Engineer: The target is N-acetylglutamate synthase: MTIVTRRTILVPYTDYLESDFLMLNVCAKNRKHMNGPHTLATARRLFQSILSDSKFYAMAALDLRTRDYMGHIFIERKTEGEGEIGYIFDKQYWNKGIATEVLRAFIPDAVHTLGLKRLEANVDTDHASSIRLLSKLGFEQYGQAEDEHGPYYQFQSTFGVPESENSVHGSLSSPAYLDNSRHQALKTQTHK

The starting minibinder is: MEIYFRDDDGDVEFSDEDRDIIIDTFKELQKDFIFYYANEDGEHFEVSRDDDGRLWATRVNFL

A model of the two together, with the target as the first chain:
């Protein structure tokens, strides 16, 4: 499956992207708000899990013109219909609206493909840019907690709510994402 | 190269920039490659080529 935006191309991970994944995840600056850098060994194990374990749904974000690796978005599936979203972009791509552009493209596809009813995001309380981004995407804060890495806000977005979402457009800005077999399109793309 | 839109209501509008991106991306991919274009509002379009060689962007509604 491939999703194209004005400035990016979103693709599934393959072995060719391992080096980019490793460099992203061993970088302390890039992972400041993701509980710190991974060791190389941990990053390699995580990469193999993303390739092989169906609980992960991830896409690499590449620059549309240069194909330079920009970062990635991923969902870890939880209980049925629930997932947790995370995203990391290299610092050179911050404050350019790229994360917004990517997440607006990724989330509707992921919700449809995975059959999600609820998507969580946990954001360090001092990560102001991520807090603003999630709010812009229609996530709502529902709590706050703390772990060994510090305090964080708990955000969620819900999909297919029976009592009609009072801000359907505001949750994803994409009410047009209902009733499609996008998953079939992805299978066609993988070659027949 | 021209691109054709398929939407039940037929009121989808693409900017010249959106059209150029879709066309340039299609030309860069080496084979009959299906991809999705997501506009600024997160609306998705399946981009494909028909038997006559015309390029189509078809609105996709996720459920």
């Amino acid at each position: 499956m491939t999703i194209v935006t004005r400035r990016t191309i979103l693709v599934p991970y393959t072995d060719y992207l391992e080096s980019d994944f490793l460099m992203l995840n061993v970088c302390a600056k890039n992972r400041k708000h993701m509980n710190g850098p991974h060791t190389l060994a941990t990053a390699r194990r995580l990469f193999q899990s993303i390739l092989s374990d169906s609980k992960f749904y991830a896409m690499a974000a590449l620059d549309l013109r240069t194909r330079d690796y920009m970062g990635h978005i991923f969902i870890e599936r939880k209980t049925e219909g629930e997932g947790e979203i995370g995203y990391i972009f290299d610092k050179q791509y911050w404050n350019k609206g790229i994360a917004t552009e990517v997440l607006r493209a990724f989330i509707p596809d992921a919700v449809h493909t995975l059959g999600l009813k609820r998507l969580e995001a946990n954001v360090d309380t001092d990560h102001a840019s991520s807090i603003r981004l999630l709010s812009k995407l229609g996530f709502e804060q529902y709590g706050q907690a703390e772990d060994e890495h510090g305090p964080y806000y708990q955000f969620q977005s819900t999909f297919g709510v029976p009592e009609s979402e009072n801000s359907v457009h505001g949750s994803l800005s994409s009410p047009a994402y209902l009733d499609n077999s996008r998953h079939q399109a992805l299978k066609t793309q993988t070659h027949k | 190269m021209e691109i054709y839109f398929r939407d039940d209501d037929g009121d989808v509008e693409f900017s010249d920039e959106d059209r150029d991106i879709i066309i340039d991306t299609f030309k860069e991919l080496q084979k009959d490659f299906i991809f999705y274009y997501a506009n600024e509002d997160g609306e998705h379009f399946e981009v494909s080529r028909d038997d006559d060689g015309r390029l189509w962007a078809t609105r996709v509604n996720f459920l």

Analyst: All structures and effects here come from computed predictions of the interface, not from measurements.

Engineer: What do I21->Y, F62->Y and L63->E do to the binder?

Analyst: They are predicted to be severely damaging. Originally, I21 in helix 1 rests against target R6, loop residue F62 covers target P108, D109 and H112, and L63 grazes target Y177. The variant has no reliable placement, so its contacts cannot identify a culprit.

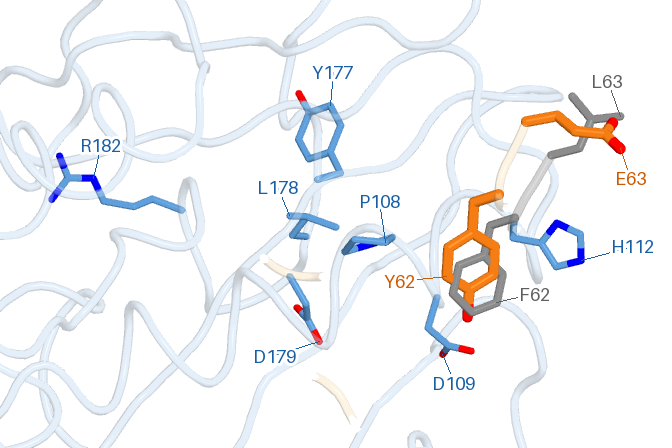
F62->Y and L63->E near target P108, D109, H112 and Y177, with old side chains gray, new ones orange and target residues blue. In every panel, a dashed line is a polar contact in that particular model; the text counts only contacts that most of the models share.

Engineer: How about S15->T, Y36->T and F62->L?

Analyst: Predicted affinity is higher, and all three are carried forward. Loop position 15 loses its hydrogen bond to target R6. T36 in strand 2 keeps the backbone hydrogen bonds to target T2 and V4 and the packing against target I3, while L62 retains phenylalanine's partners. Threonine suits strands, which may help, but the contacts don't explain the gain.

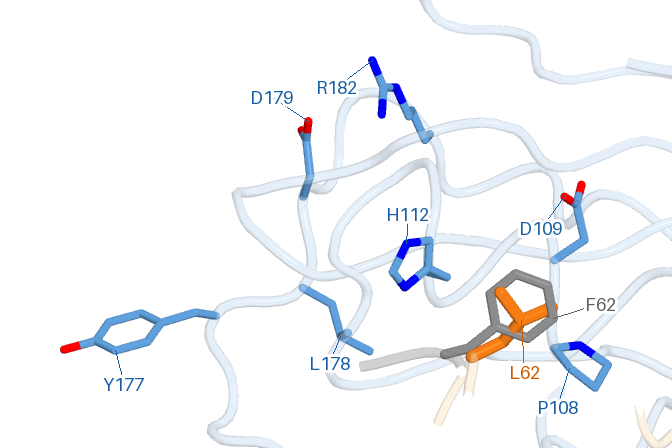
F62->L beside target P108, D109 and H112.

Engineer: What if that design takes G10->K, I23->A and E40->D?

Analyst: The combination is expected to reduce affinity. Positions 10 and 23 have no lasting contact before or after. In its loop, the shorter D40 keeps the salt bridge to target R6 but stops packing against it. Binder E17 also loses its bridge to that arginine, and binder T25 leaves target V4.

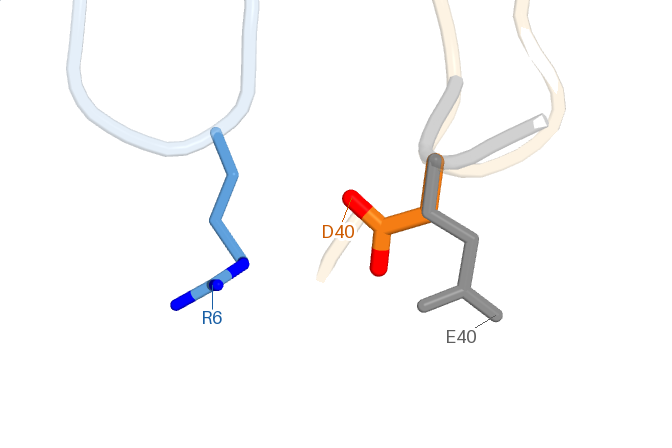
E40->D with target R6.

Engineer: And L29->Y, A38->V and V47->M?

Analyst: These are predicted to be tolerated, with about the same affinity, and are not kept. In helix 1, Y29 only brushes target I9, where leucine packs. V38 in strand 2 preserves alanine's backbone bonding to target V4 and contact with target A105. Position 47 stays off the interface.

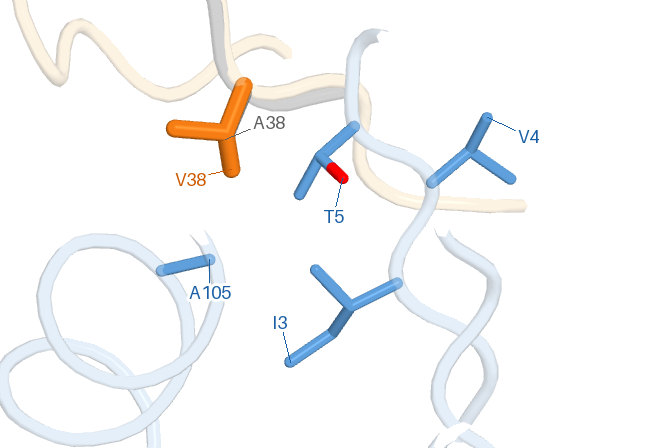
A38->V near target V4 and A105, with the old binder superimposed on the new pose.

Engineer: What happens with D18->L, L29->W and F35->L?

Analyst: Predicted affinity is much lower. The binder shifts, and its E17 and I21 abandon target R6. Helix position 18 trades a faint contact with that arginine for faint ones with target V4 and L64. W29 reaches target V11 as well as I9, and L35 in strand 2 still meets target T2 and V4. The bulky tryptophan might cause the shift, but it isn't tested alone.

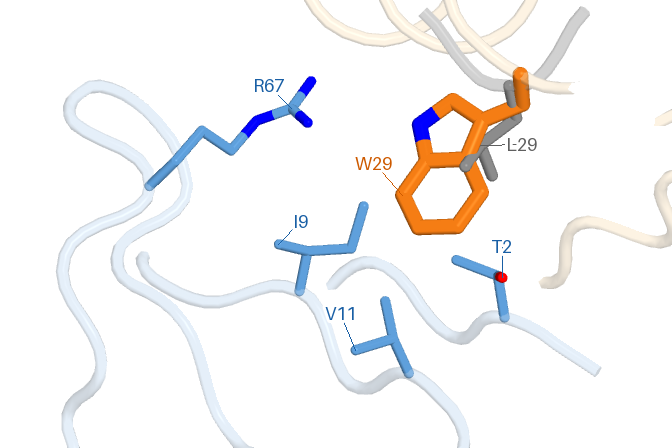
L29->W near target I9 and V11, with the old binder superimposed on the new pose.

Engineer: What about E28->D, E40->D and N61->K?

Analyst: This set is predicted to be advantageous and becomes the best design so far. D28 in helix 1 retains the salt bridge to target R67. D40 retains its bridge to target R6, though it loses packing and approaches the like-charged target E101. Loop position 61 remains out of contact, and binder E17 loses its bridge to target R6. These contacts don't account for the improvement, and E40->D also appears in an earlier, poorer design.

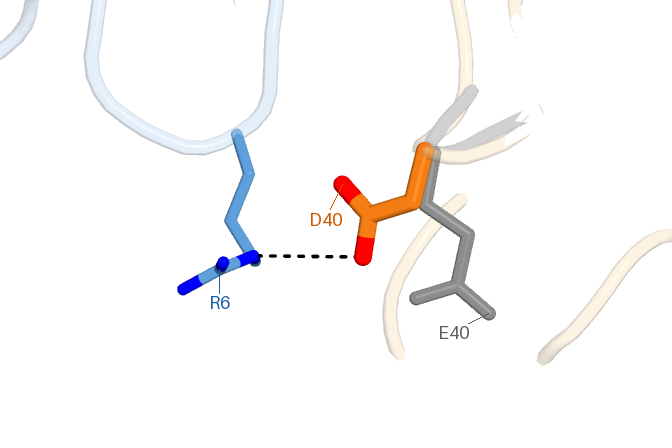
E40->D beside target R6.

Engineer: From there, how do D28->A, A38->Y and L63->T fare?

Analyst: They are expected to reduce affinity sharply. A28 cannot form the salt bridge to target R67, and T63 gives up leucine's hydrophobic packing against target P108, V111 and F159. Y38 reaches target P108, but binder H44 loses its hold on target A105, possibly crowded out by the ring.

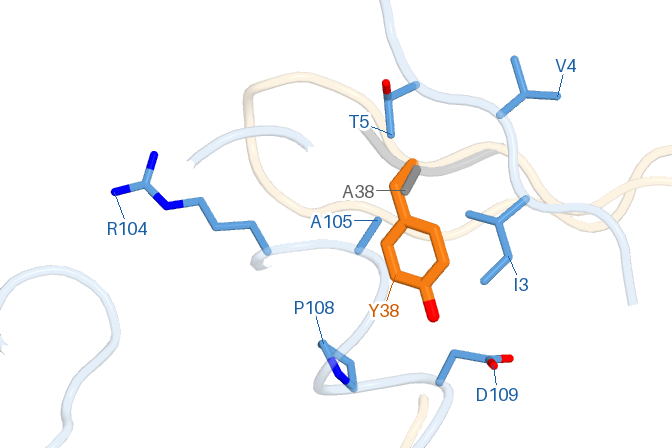
A38->Y near target V4, A105 and P108.

Engineer: Suppose the substitutions are F35->L, Y37->F and D40->N.

Analyst: Predicted affinity is far lower. L35 keeps target V4 but loses target T2. F37 in strand 2 packs against target V4 and T5, as tyrosine does. Neutral N40 touches target R6 without a salt bridge, and the bridge regained by binder E17 apparently doesn't offset the losses.

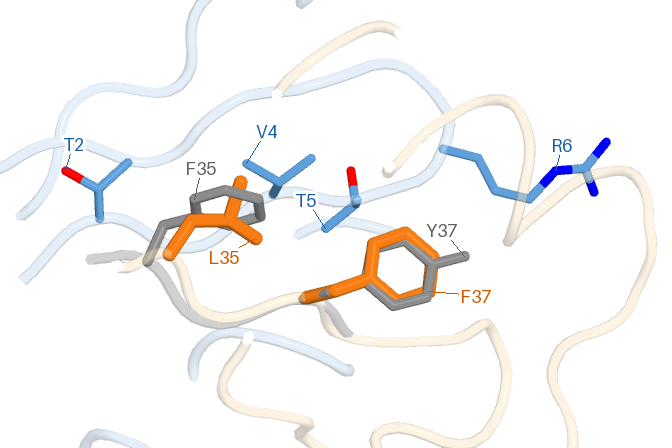
Y37->F and F35->L along target T2, V4 and T5.

Engineer: What comes of I21->E, A38->W and H44->D?

Analyst: The trio is predicted to be highly damaging, with no dependable pose. It replaces the isoleucine against target R6, the alanine against target A105, and the strand 3 histidine that packs against target A105 and P108. Tryptophan may be too large for alanine's space.

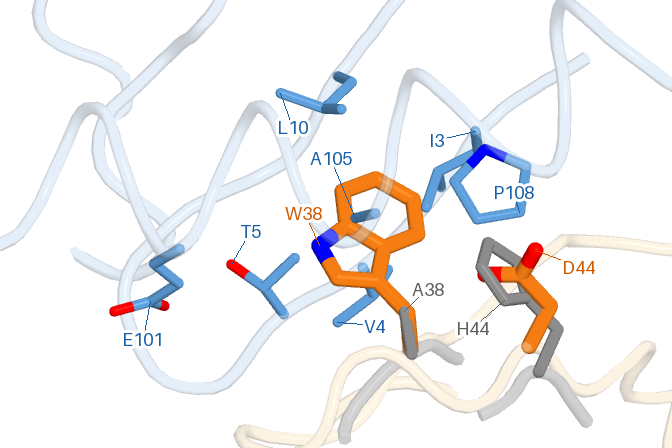
A38->W and H44->D near target A105 and P108, overlaid on the earlier design's pose.

Engineer: And T25->V, D40->E and H44->F?

Analyst: Lower affinity is predicted. V25 in helix 1 adds target L64 to its contact with target V4, and E40 keeps the bridge to target R6. F44 still packs against target A105 and P108, but cannot make histidine's hydrogen bond to the A105 backbone. Binder L29, Y37 and L63 also lose some packing.

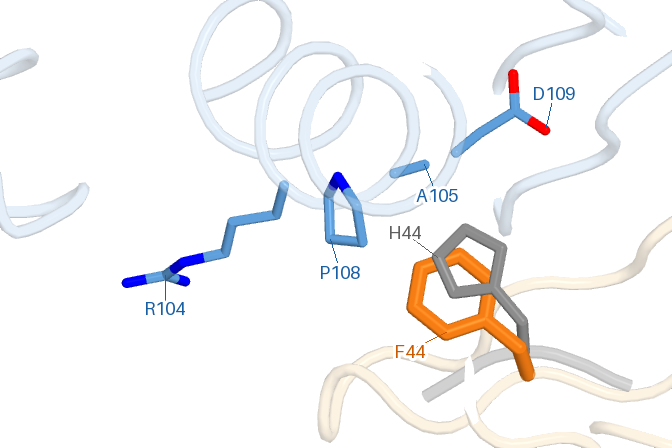
H44->F beside target A105 and P108.

Engineer: What if H44->F comes with T15->S and D16->E?

Analyst: That is also expected to reduce affinity. Neither position 15 nor 16 steadily touches the target, before or after. F44 again packs without the hydrogen bond, and binder T36 slips off target I3. The two designs together suggest that histidine's polar ring matters.

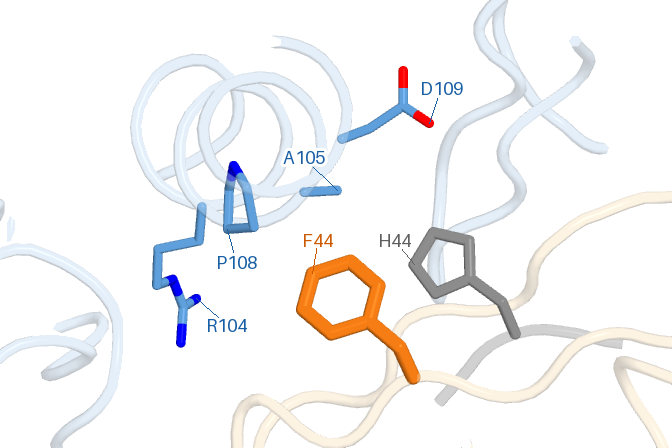
H44->F near target R104, A105 and P108.

Engineer: How do F33->L, Y37->S and A38->Q turn out?

Analyst: They are predicted to be very damaging, and the binder's placement becomes uncertain. Loop residue F33 normally lies against target T2, and Y37 against target V4 and T5. Removing both rings while lengthening residue 38 plausibly undermines the strand pairing.

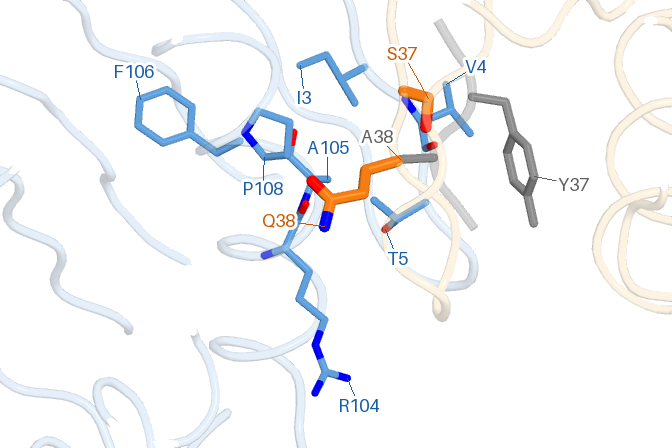
A38->Q and Y37->S near target V4, T5 and A105, overlaid on the earlier design's pose.

Engineer: What about F35->Y, Y37->V and A38->F?

Analyst: Predicted affinity falls steeply, again without a trustworthy pose. All three sit on the strand that pairs with the target's N-terminal segment. Valine offers less packing surface at 37, and phenylalanine may crowd target A105, but these effects can't be separated.

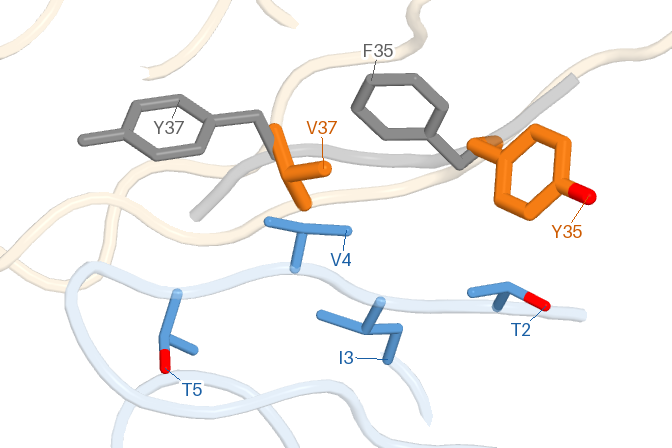
F35->Y and Y37->V along target T2, V4 and T5, overlaid on the earlier design's pose.

Engineer: And F33->P, D40->E and L62->F?

Analyst: These are predicted to be damaging. P33 loses the contact with target T2, and binder L29 leaves target I9. E40 regains packing against target R6 alongside its salt bridge, while F62 touches the same residues as leucine. Lost packing could contribute, but two substitutions from improved designs are also undone.

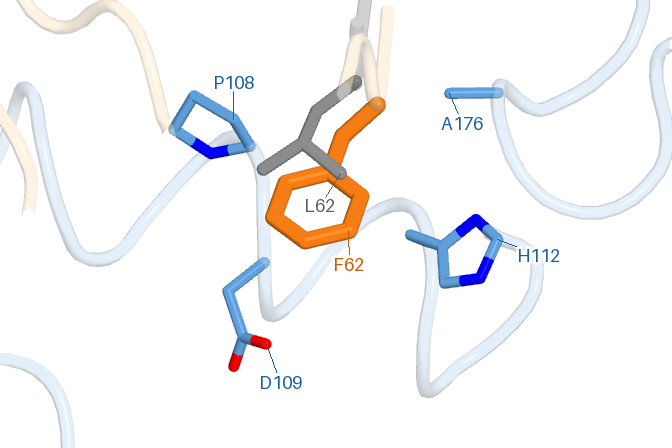
L62->F near target P108, D109 and H112, with the old binder superimposed on the new pose.

Engineer: What do E17->D, L29->Y and F35->D give?

Analyst: A large reduction in affinity is expected. D17 in helix 1 turns a glancing contact with target R6 into a salt bridge, while Y29 loses target I9. D35 hydrogen-bonds to target T2 but no longer packs against it or target V4. Polar bonds seem a poor exchange for that hydrophobic cover.

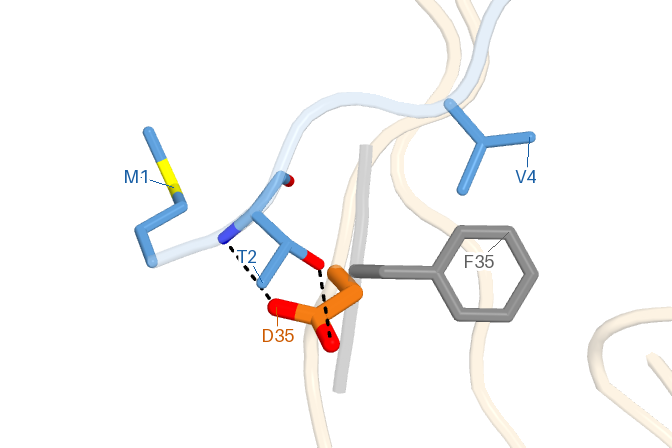
F35->D beside target T2 and V4.

Engineer: How about D8->G, A38->V and R54->E?

Analyst: Predicted affinity is lower. Loop position 8 and strand position 54 stay clear of the target, and V38 keeps alanine's contacts, although binder L29 loses target I9. Valine at 38 appears in a tolerated design too, so the cause is unclear.

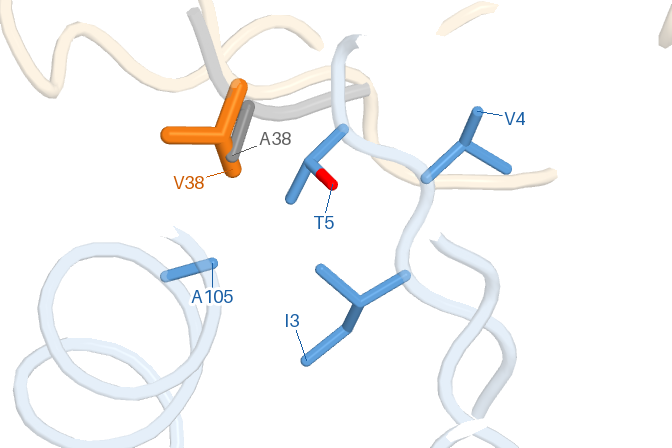
A38->V beside target V4 and A105.

Engineer: And I21->Q, F35->K and L63->Y?

Analyst: They are expected to reduce affinity greatly, leaving no credible pose. Polar side chains replace hydrophobic ones against target R6, T2 and V4, and a larger ring replaces the leucine against target P108, V111 and F159. Any of these might disrupt packing.

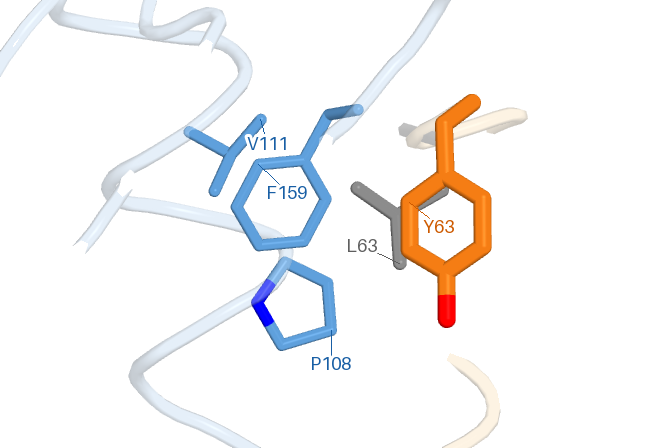
L63->Y near target P108, V111 and F159, overlaid on the earlier design's pose.

Engineer: Which design is best overall?

Analyst: The one combining S15->T, E28->D, Y36->T, E40->D, N61->K and F62->L, which has a confidently modelled interface and higher predicted affinity than the start: MEIYFRDDDGDVEFTDEDRDIIIDTFKDLQKDFIFTYANDDGEHFEVSRDDDGRLWATRVKLL

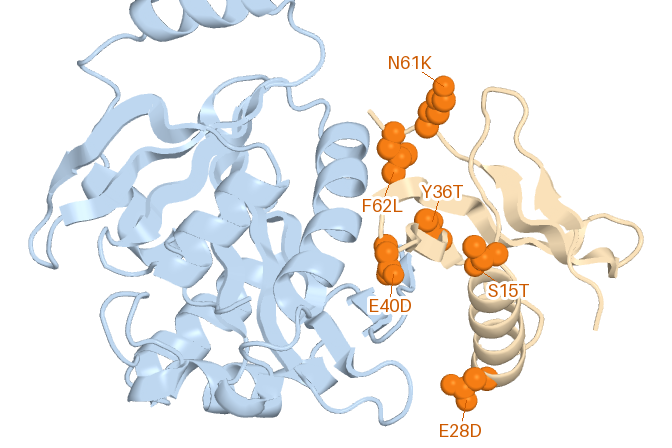
The final complex, with the target pale blue, the binder pale orange and side chains that differ from the start as orange spheres.

Engineer: What does this target want from a binder?

Analyst: The predictions favor a strand whose positions 36 and 38 pair with the backbone of target T2 and V4, flanked by aromatic F33, F35 and Y37. Threonine suffices at 36, and 38 is best kept small. Binder I21, T25 and L29 add packing against target R6, V4 and I9, while acids at 28 and 40 meet target R67 and R6. Binder H44 supplies both packing and a backbone hydrogen bond at target A105, and leucines at 62 and 63 cover the patch around target P108.

Because substitutions come in groups, individual preferences remain inferences. The predictions argue against side chains larger than valine at 38, polar replacements at 21, 35 or 63, phenylalanine at 44, and removing the charge at 28 or 40.